The target is a GntR family transcriptional regulator from Paratractidigestivibacter faecalis.

Target sequence: MLILLLSFAPAPLRGRWNRPKSGPFAVEYVYIPIDLAAGFKYEDATGSIIKFASDKLGLKVSSIHKSVRAAMPTTEERARLQISFGQPLLEMERVAFLADGRPYEYALTRYRGDKFEYRAIDNL

Starting minibinder: MKKKDYLVLVLVFYPVDGGKIYVEVYVDFDDDEFHVPVEVDGKDDDSVRNKVLEKVLEKLKEKKK

In silico complex, binder last:
């Protein structure tokens, strides 16, 4: 069973943007083909994109391909994550595919390496 | 002609009380950039992502009216 945890929950302070004092823990870049997004946009403002693809387009999610690697932050990422150049990131890349083989979502998440770990447990 | 056009999001994740996650969402669509703050229950990656996308699509629908 492969587990990636996003539920780290330090005690944050509420602000205008709900930005906690302890700072951000990740930045993510998401790309969805406009053809799929346009179909989602015109009728359904409240559904899951996976459920929308299944319910409205008759498409099923087939697979999610994940890669994990070390990365160094860009200048913009250092500002967004409140870190210095020397602080590494844990990068998760995922591509989700529909059953007909089309990619419907590309996501690249970069976690602060001091706030996140990737854990996996193999039961034998 | 629109083969490479994508809905592009940049999400910045902050932890908040009660196991929730605050997400700053920056949307790059049709040469517009706008900001959508979202607070979600952070139980798993897919749940968080889907809630964020839901809020983004609601906002995009409002902008087109």
């Amino acid at each position: 069973m492969l587990i990636l945890l996003l539920s780290f929950a330090p005690a944050p302070l509420r602000g205008r943007w709900n930005r906690p004092k302890s700072g951000p823990f990740a930045v993510e870049y998401v790309y969805i083909p406009i053809d799929l997004a346009a179909g989602f946009k015109y009728e359904d403002a409240t559904g899951s994109i996976i459920k929308f693809a299944s319910d409205k387009l008759g498409l099923k999610v087939s697979s999610i391909h994940k890669s994990v690697r070390a990365a160094m932050p860009t200048t913009e990422e250092r500002a967004r994550l409140q870190i210095s150049f020397g602080q590494p990131l844990l990068e998760m890349e995922r591509v989700a595919f529909l059953a007909d083989g089309r990619p419907y979502e590309y996501a690249l998440t970069r976690y602060r390496g001091d706030k996140f770990e990737y854990r996996a447990i193999d039961n034998l | 002609m629109k083969k490479k056009d994508y809905l592009v999001l940049v999400l910045v994740f902050y932890p908040v009380d009660g196991g929730k996650i605050y997400v700053e969402v920056y949307v790059d669509f049709d040469d517009d950039e706008f900001h959508v703050p979202v607070e979600v229950d952070g139980k798993d990656d897919d749940s968080v992502r889907n809630k964020v996308l839901e809020k983004v699509l609601e906002k995009l629908k409002e902008k087109k009216k």

All the structures and outcomes described here come from computation, and none has been measured at the bench.

## Positions 24, 49 and 53

The binder takes aspartate in place of Glu24, tyrosine in place of Arg49 and isoleucine in place of Leu53. Glu24 forms a salt bridge with target Arg19, Arg49 pairs with target Glu28 and Glu105, and Leu53 rests on target Ile32 and Ile49.

The model expects binding to hold, so the starting design stays. The binder shifts and loses these salt bridges, while Tyr49 finds target Met1 and Leu2 and Ile53 keeps only target Ile49. The new packing may offset the losses.

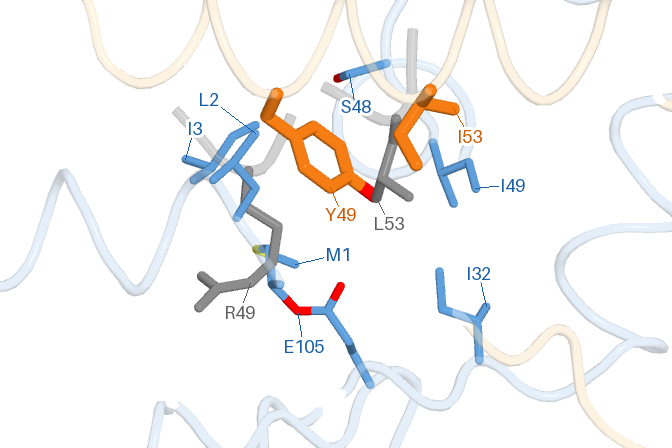
Tyrosine at binder position 49 and isoleucine at 53 near target Met1, Leu2, Ile32 and Ile49, with old side chains gray, new ones orange and target residues blue. Throughout, dashed lines are the polar contacts of just the one model drawn; the discussion ignores those that don't recur across predictions.

## Positions 9, 15 and 58

This variant has alanine in place of Leu9, methionine in place of Pro15 and arginine in place of Glu58. Leu9 packs against target Val30, Pro15 against target Pro20 and Phe25, and Glu58 grazes target Thr46.

Relative to the best design so far, this is predicted to be a poorer binder. Met15 gains a backbone hydrogen bond to target Ser22 but leaves Pro20, and Arg58 meets target Ala45. Ala9 keeps its backbone bond to target Val30 without the side-chain packing, a plausible cost.

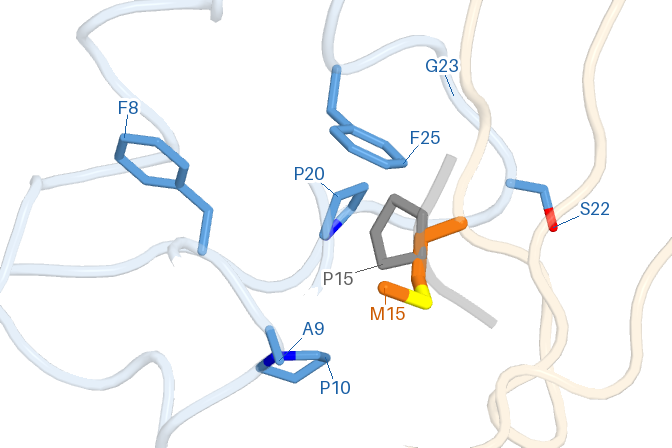
Methionine at binder position 15, with target Pro20, Ser22 and Phe25.

## Positions 9, 24 and 58

Alanine in place of Leu9 and arginine in place of Glu58 now come with lysine in place of Glu24, the partner of target Arg19.

For this variant, modelled binding deteriorates sharply. The binder moves, Ala9 again lacks its packing, and Lys24 holds no lasting contact. A positive charge near target Arg19 may compound the damage.

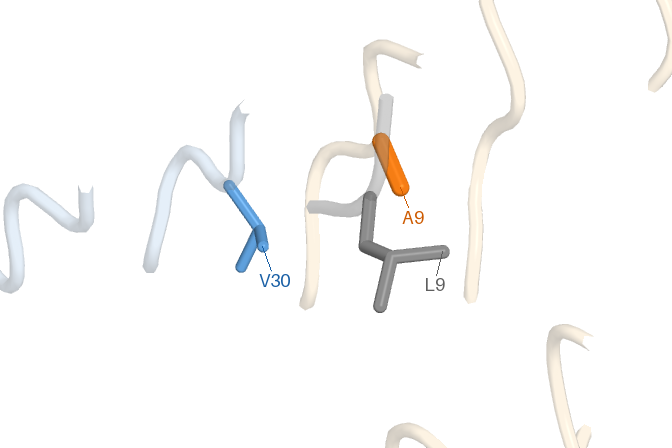
Alanine at binder position 9, with target Val30.

## Positions 13, 17, 22 and 64

Here we have arginine in place of Phe13, tyrosine in place of Asp17, serine in place of Tyr22 and aspartate in place of Lys64. Phe13 lies on target Phe25, Ala26 and Glu28. Asp17 is free, Tyr22 brushes target Trp17 to Arg19, and Lys64 sits against target Lys41.

For binding, the combination is predicted to be harmful. In a shifted pose, Arg13 pairs with target Glu28 and Tyr17 bonds to target Lys21, while Ser22 and Asp64 lose touch. Perhaps a charge suits the nonpolar patch at target Phe25 poorly.

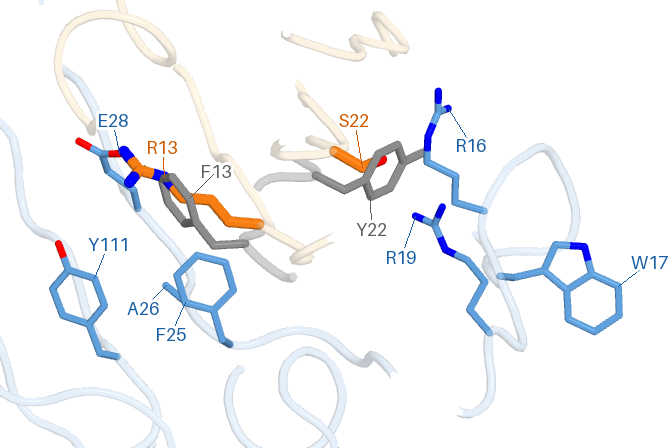
Arginine at binder position 13 and serine at 22, with target Trp17, Arg19, Phe25 and Glu28.

## Positions 6, 11, 13 and 45

The mutations are phenylalanine in place of Tyr6, arginine in place of Leu11, tryptophan in place of Phe13 and leucine in place of Asp45. Tyr6 covers target Tyr31 to Pro33, Leu11 and Phe13 bond to the target's strand backbone, and Asp45 skims target Tyr111.

The model expects binding to fall steeply. It cannot place the binder reliably, so there are no contacts to interpret. Bulkier side chains might disturb the strand pairing.

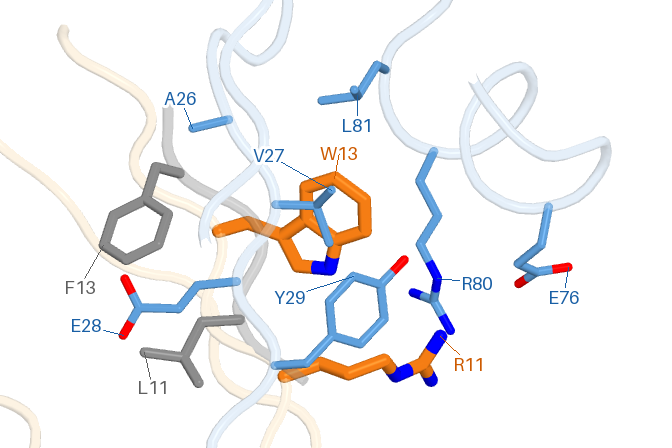
Tryptophan at binder position 13 and arginine at 11, overlaid on the earlier pose, with target Ala26 to Tyr29 and Arg80.

## Positions 5, 9 and 16

Next come glutamate in place of Asp5, glycine in place of Leu9 and leucine in place of Val16. Asp5 bonds through its backbone to target Ile34, Leu9 covers target Val30, and Val16 has no regular partner.

Against the best design so far, the computed result is a weaker binder. The backbone bonds survive and Leu16 reaches target Pro20, but Gly9 cannot pack on target Val30. Glycine also tends to destabilize strands.

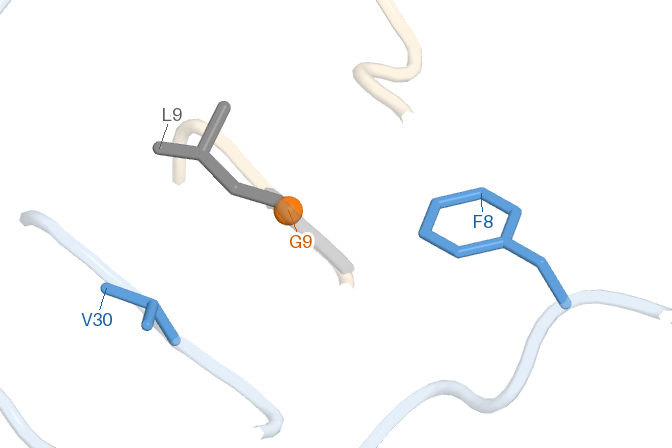
Glycine at binder position 9, with target Phe8 and Val30.

## Positions 13, 39 and 61

The binder gets leucine in place of Phe13, isoleucine in place of Glu39 and arginine in place of Lys61. Of these, only Phe13 is firmly engaged, around target Phe25; Lys61 just reaches target Glu43.

Predicted binding improves, and all three mutations carry forward. Leu13 keeps target Phe25 and Ala26 but releases Glu28, Ile39 stays clear, and Arg61 grazes target Phe40. As the binder resettles, its Pro15 bonds to target Ser22 and its Arg49 packs against target Ala107. The smaller leucine may permit better seating, though its effect is not isolated.

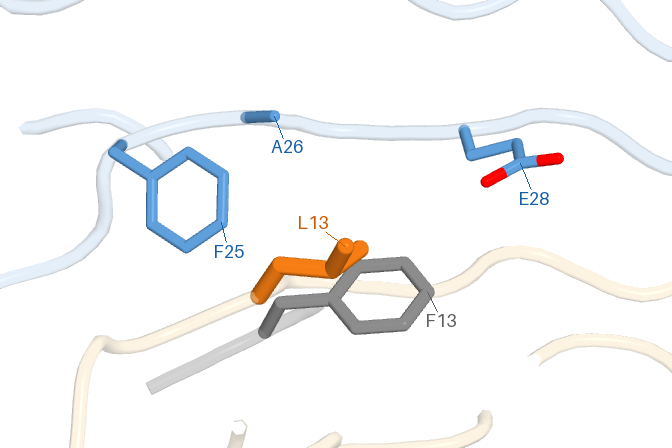
Leucine at binder position 13, with target Phe25, Ala26 and Glu28.

## Positions 5, 9 and 61

This variant carries asparagine in place of Asp5, isoleucine in place of Leu9 and leucine in place of Arg61, which sit by target Ile34, Val30 and Phe40 respectively.

The set is computed to be detrimental to binding. Asn5 keeps the backbone bond and Leu61 finds target Tyr42, but Ile9 loses the packing on target Val30. That suggests leucine's shape matters as well as its hydrophobicity.

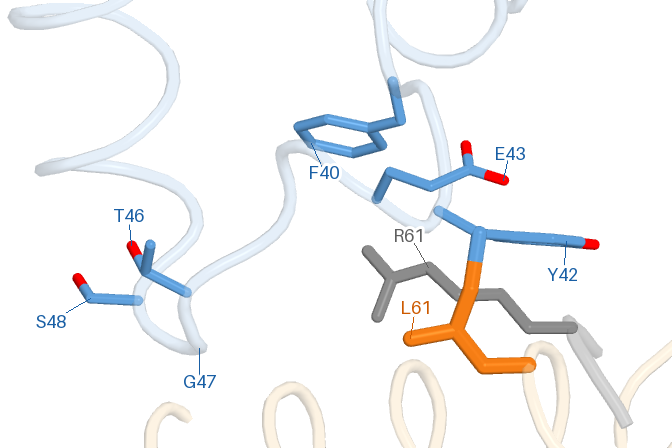
Leucine at binder position 61, with target Phe40, Tyr42 and Glu43.

## Positions 16, 22 and 49

Now we have alanine in place of Val16, phenylalanine in place of Tyr22 and phenylalanine in place of Arg49. Val16 touches target Pro20, Tyr22 touches target Trp17 and Pro20, and Arg49 bridges target Glu28 and Glu105.

The model expects binding to fall. Phe22 retains only target Pro20, while Ala16 and Phe49 disengage. The lost salt bridges probably contribute, with no new packing at 49 to compensate.

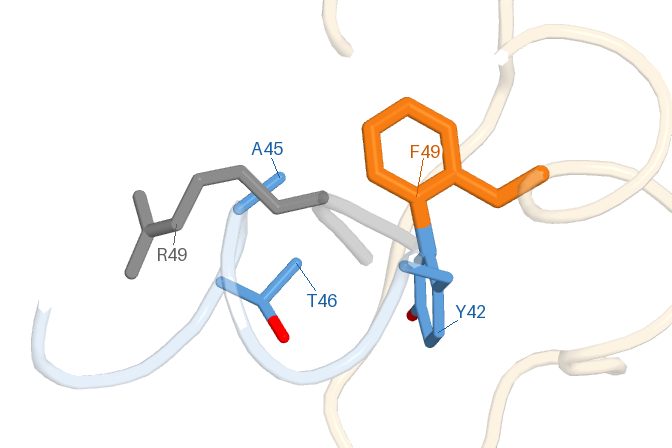
Phenylalanine at binder position 49, with the old binder overlaid on the new pose, near target Tyr42, Ala45 and Thr46.

## Positions 13, 24 and 49

The mutations are alanine in place of Leu13, valine in place of Glu24 and glutamine in place of Arg49. These positions hold target Phe25 and Ala26, Arg19, and the glutamate pair, respectively.

Compared with the best design so far, this is predicted to be a much poorer binder. Ala13 packs only on target Phe25, Val24 disengages, and Gln49 drifts toward the target's N-terminus. Binder Tyr14 also loses its hydrogen bond to target Arg19. Weakening several anchors together is the likely cause.

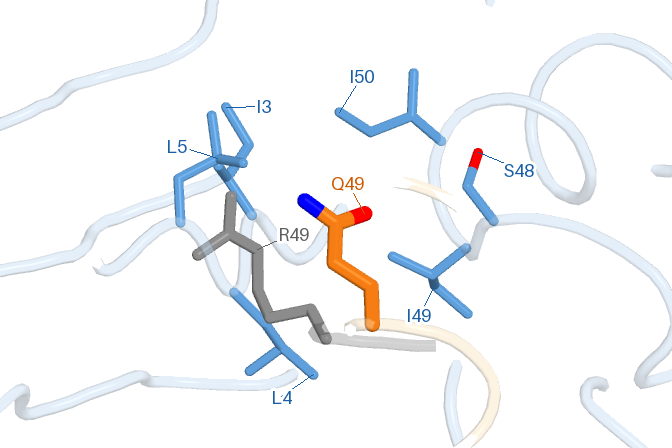
Glutamine at binder position 49, with the old binder overlaid on the new pose, near target Ile3, Leu4, Leu5 and Ile49.

## Positions 11, 12 and 57

Here the binder has isoleucine in place of Leu11, serine in place of Val12 and phenylalanine in place of Leu57, which contact target Glu28, Pro24 and Phe40 respectively.

Modelled binding persists about unchanged, and the mutations are dropped. Ile11 and Ser12 keep their partners, and Phe57 spreads onto target Ala37, Lys41 and Ile49. Losing the bonds to target Ser22 and Glu105 may cancel that gain.

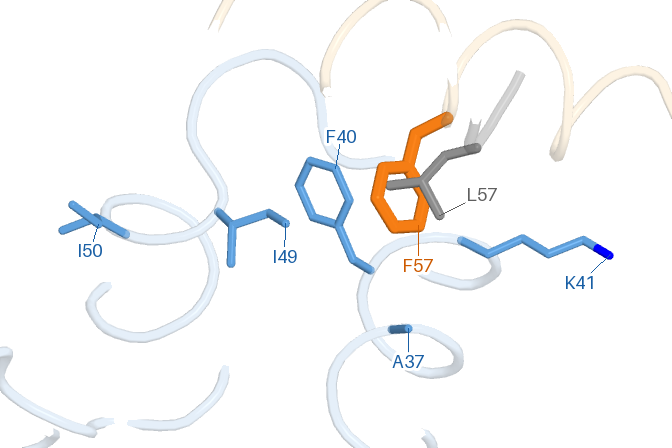
Phenylalanine at binder position 57, with target Ala37, Phe40, Lys41 and Ile49.

## Positions 16, 17 and 61

This variant uses alanine in place of Val16, proline in place of Asp17 and lysine in place of Arg61. Val16 rests on target Pro20, Asp17 is unengaged, and Arg61 skims target Phe40.

For binding, these are predicted to be inconsequential, and none is kept. Ala16 leaves target Pro20, Pro17 meets target Pro12 and Trp17, and Lys61 is free. One peripheral contact seems to replace another.

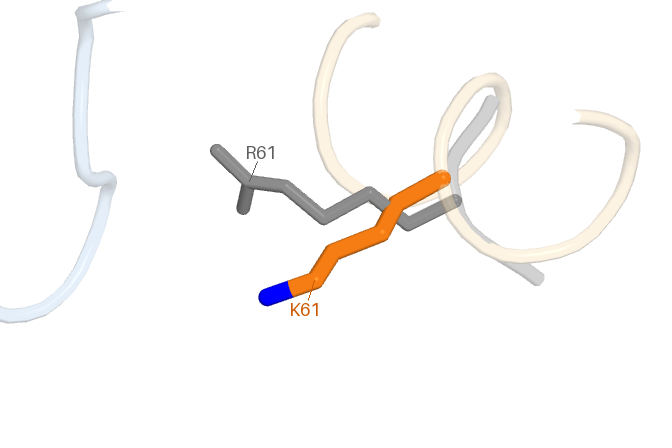
Lysine at binder position 61, with the old binder overlaid on the new pose and no target residue near enough to draw.

## Positions 5, 22, 33 and 49

Next are tyrosine in place of Asp5, phenylalanine in place of Tyr22, methionine in place of Glu33 and tyrosine in place of Arg49. Asp5 bonds to target Ile34, Tyr22 touches target Trp17 and Pro20, Glu33 is free, and Arg49 holds the target's glutamate pair.

The model expects binding to weaken. Contacts at the first three positions are unchanged, but Tyr49 only brushes target Glu105. Unlike in the first variant, it finds no substitute packing, which may explain the difference.

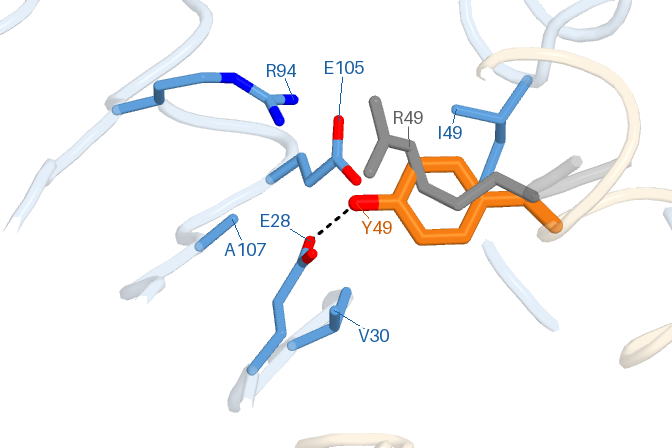
Tyrosine at binder position 49, with the old binder overlaid on the new pose, near target Glu28, Arg94 and Glu105.

## Positions 16, 29 and 57

The binder takes methionine in place of Val16, tryptophan in place of Phe29 and isoleucine in place of Leu57. Val16 touches target Pro20 and Leu57 target Phe40, while Phe29 has no stable contact in this design.

The prediction is an equivalent binder, so the best design so far stands. Trp29 reaches target Ile34 and Ile57 keeps target Phe40, but Met16 leaves target Pro20 and nearby contacts loosen, apparently an even trade.

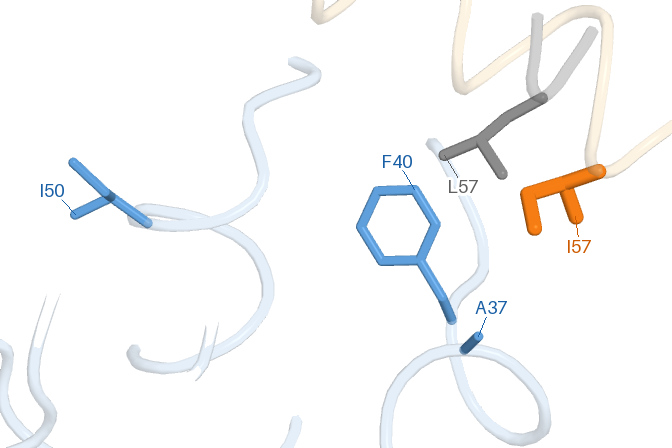
Isoleucine at binder position 57, with target Ala37, Phe40 and Ile50.

## Positions 5, 8 and 26

Here we have serine in place of Asp5, arginine in place of Val8 and glutamate in place of Tyr26. Asp5 bonds to target Ile34, Val8 packs against target Tyr31, and Tyr26 lightly touches target Arg19 and Arg80.

Computed binding improves, and this becomes the best design so far. Ser5 keeps the backbone bond, Arg8 adds a hydrogen bond to its packing on target Tyr31, and Glu26 forms a salt bridge with target Arg80. Either polar addition could be responsible.

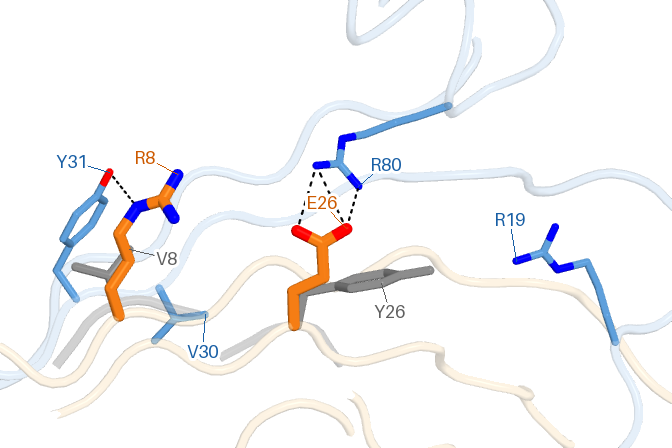
Arginine at binder position 8 and glutamate at 26, with target Tyr31 and Arg80.

## Positions 7, 46 and 54

The mutations are isoleucine in place of Leu7, asparagine in place of Asp46 and arginine in place of Glu54. Leu7 bonds to and packs against target Ile32, Asp46 lies near target Lys66 and Arg94, and Glu54 grazes target Gly47.

For binding, the set is predicted to be very harmful. Ile7 moves its packing to target Ile34, Asn46 disengages, and Arg54 meets target Tyr42 and Ala45. Binder Arg49 slips off target Val30 and Ala107, suggesting that the helix is dislodged.

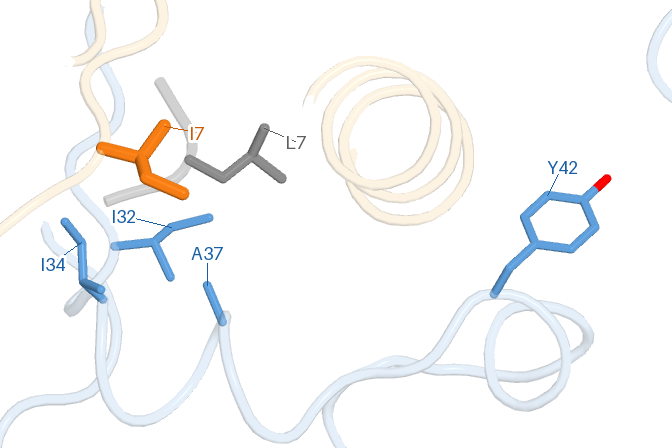
Isoleucine at binder position 7, with target Ile32, Ile34 and Ala37.

## Positions 17, 29, 45 and 51

This variant has tyrosine in place of Asp17, tyrosine in place of Phe29, glutamine in place of Asp45 and glutamine in place of Lys51. Asp17 now touches target Pro10 and Phe29 target Ile34. Asp45 bonds to target Tyr111 but sits near the like charge of target Glu28, and Lys51 is free.

The model expects binding to rise, and all four are kept. Tyr29 extends onto target Ala37 and Gln45 hydrogen-bonds to target Glu28, while Tyr17 and Gln51 make no lasting contact. Replacing repulsion with a hydrogen bond is an attractive explanation, though not separately tested.

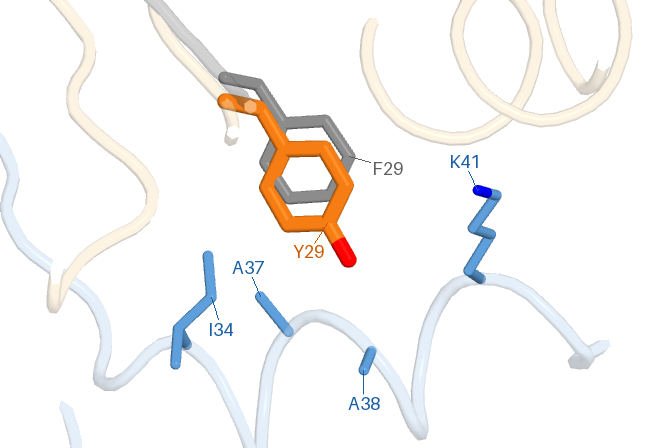
Tyrosine at binder position 29, with target Ile34, Ala37, Ala38 and Lys41.

## The resulting design

That last variant is the best overall, with a confidently modelled interface and much better predicted binding than the start.

Final sequence: MKKKSYLRLVLVLYPVYGGKIYVEVEVDYDDDEFHVPVIVDGKDQDSVRNQVLEKVLEKLREKKK

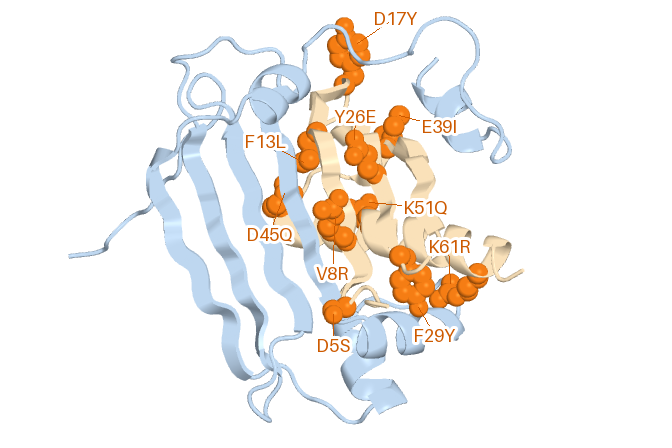
The final complex, with the target pale blue, the binder pale orange and side chains that differ from the start as orange spheres.

## What the target wants

The predictions favor a binder strand, residues 5 to 15, that pairs its backbone with the target's from Ile34 back to Phe25. Along it they favor leucine at 7, 9 and 13, against target Ile32, Val30 and Phe25, with Tyr6 beside target Tyr31 and Tyr14 on the target's Arg19 loop. The binder's helix adds nonpolar packing at 53 and 57, the latter accepting several shapes.

Around this core, the favored polar residues match their target partners: Arg8 with Tyr31, Glu24 with Arg19, Glu26 with Arg80, Gln45 with Glu28, Asp46 with Arg94, and Arg49 with Glu28 and Glu105.

Since mutations always came in groups, the cautions are inferences. The predictions argue against replacing Leu9, isoleucine at 7, a tiny, charged or very bulky residue at 13, losing the negative charge at 24, and giving up Arg49 without compensating contacts.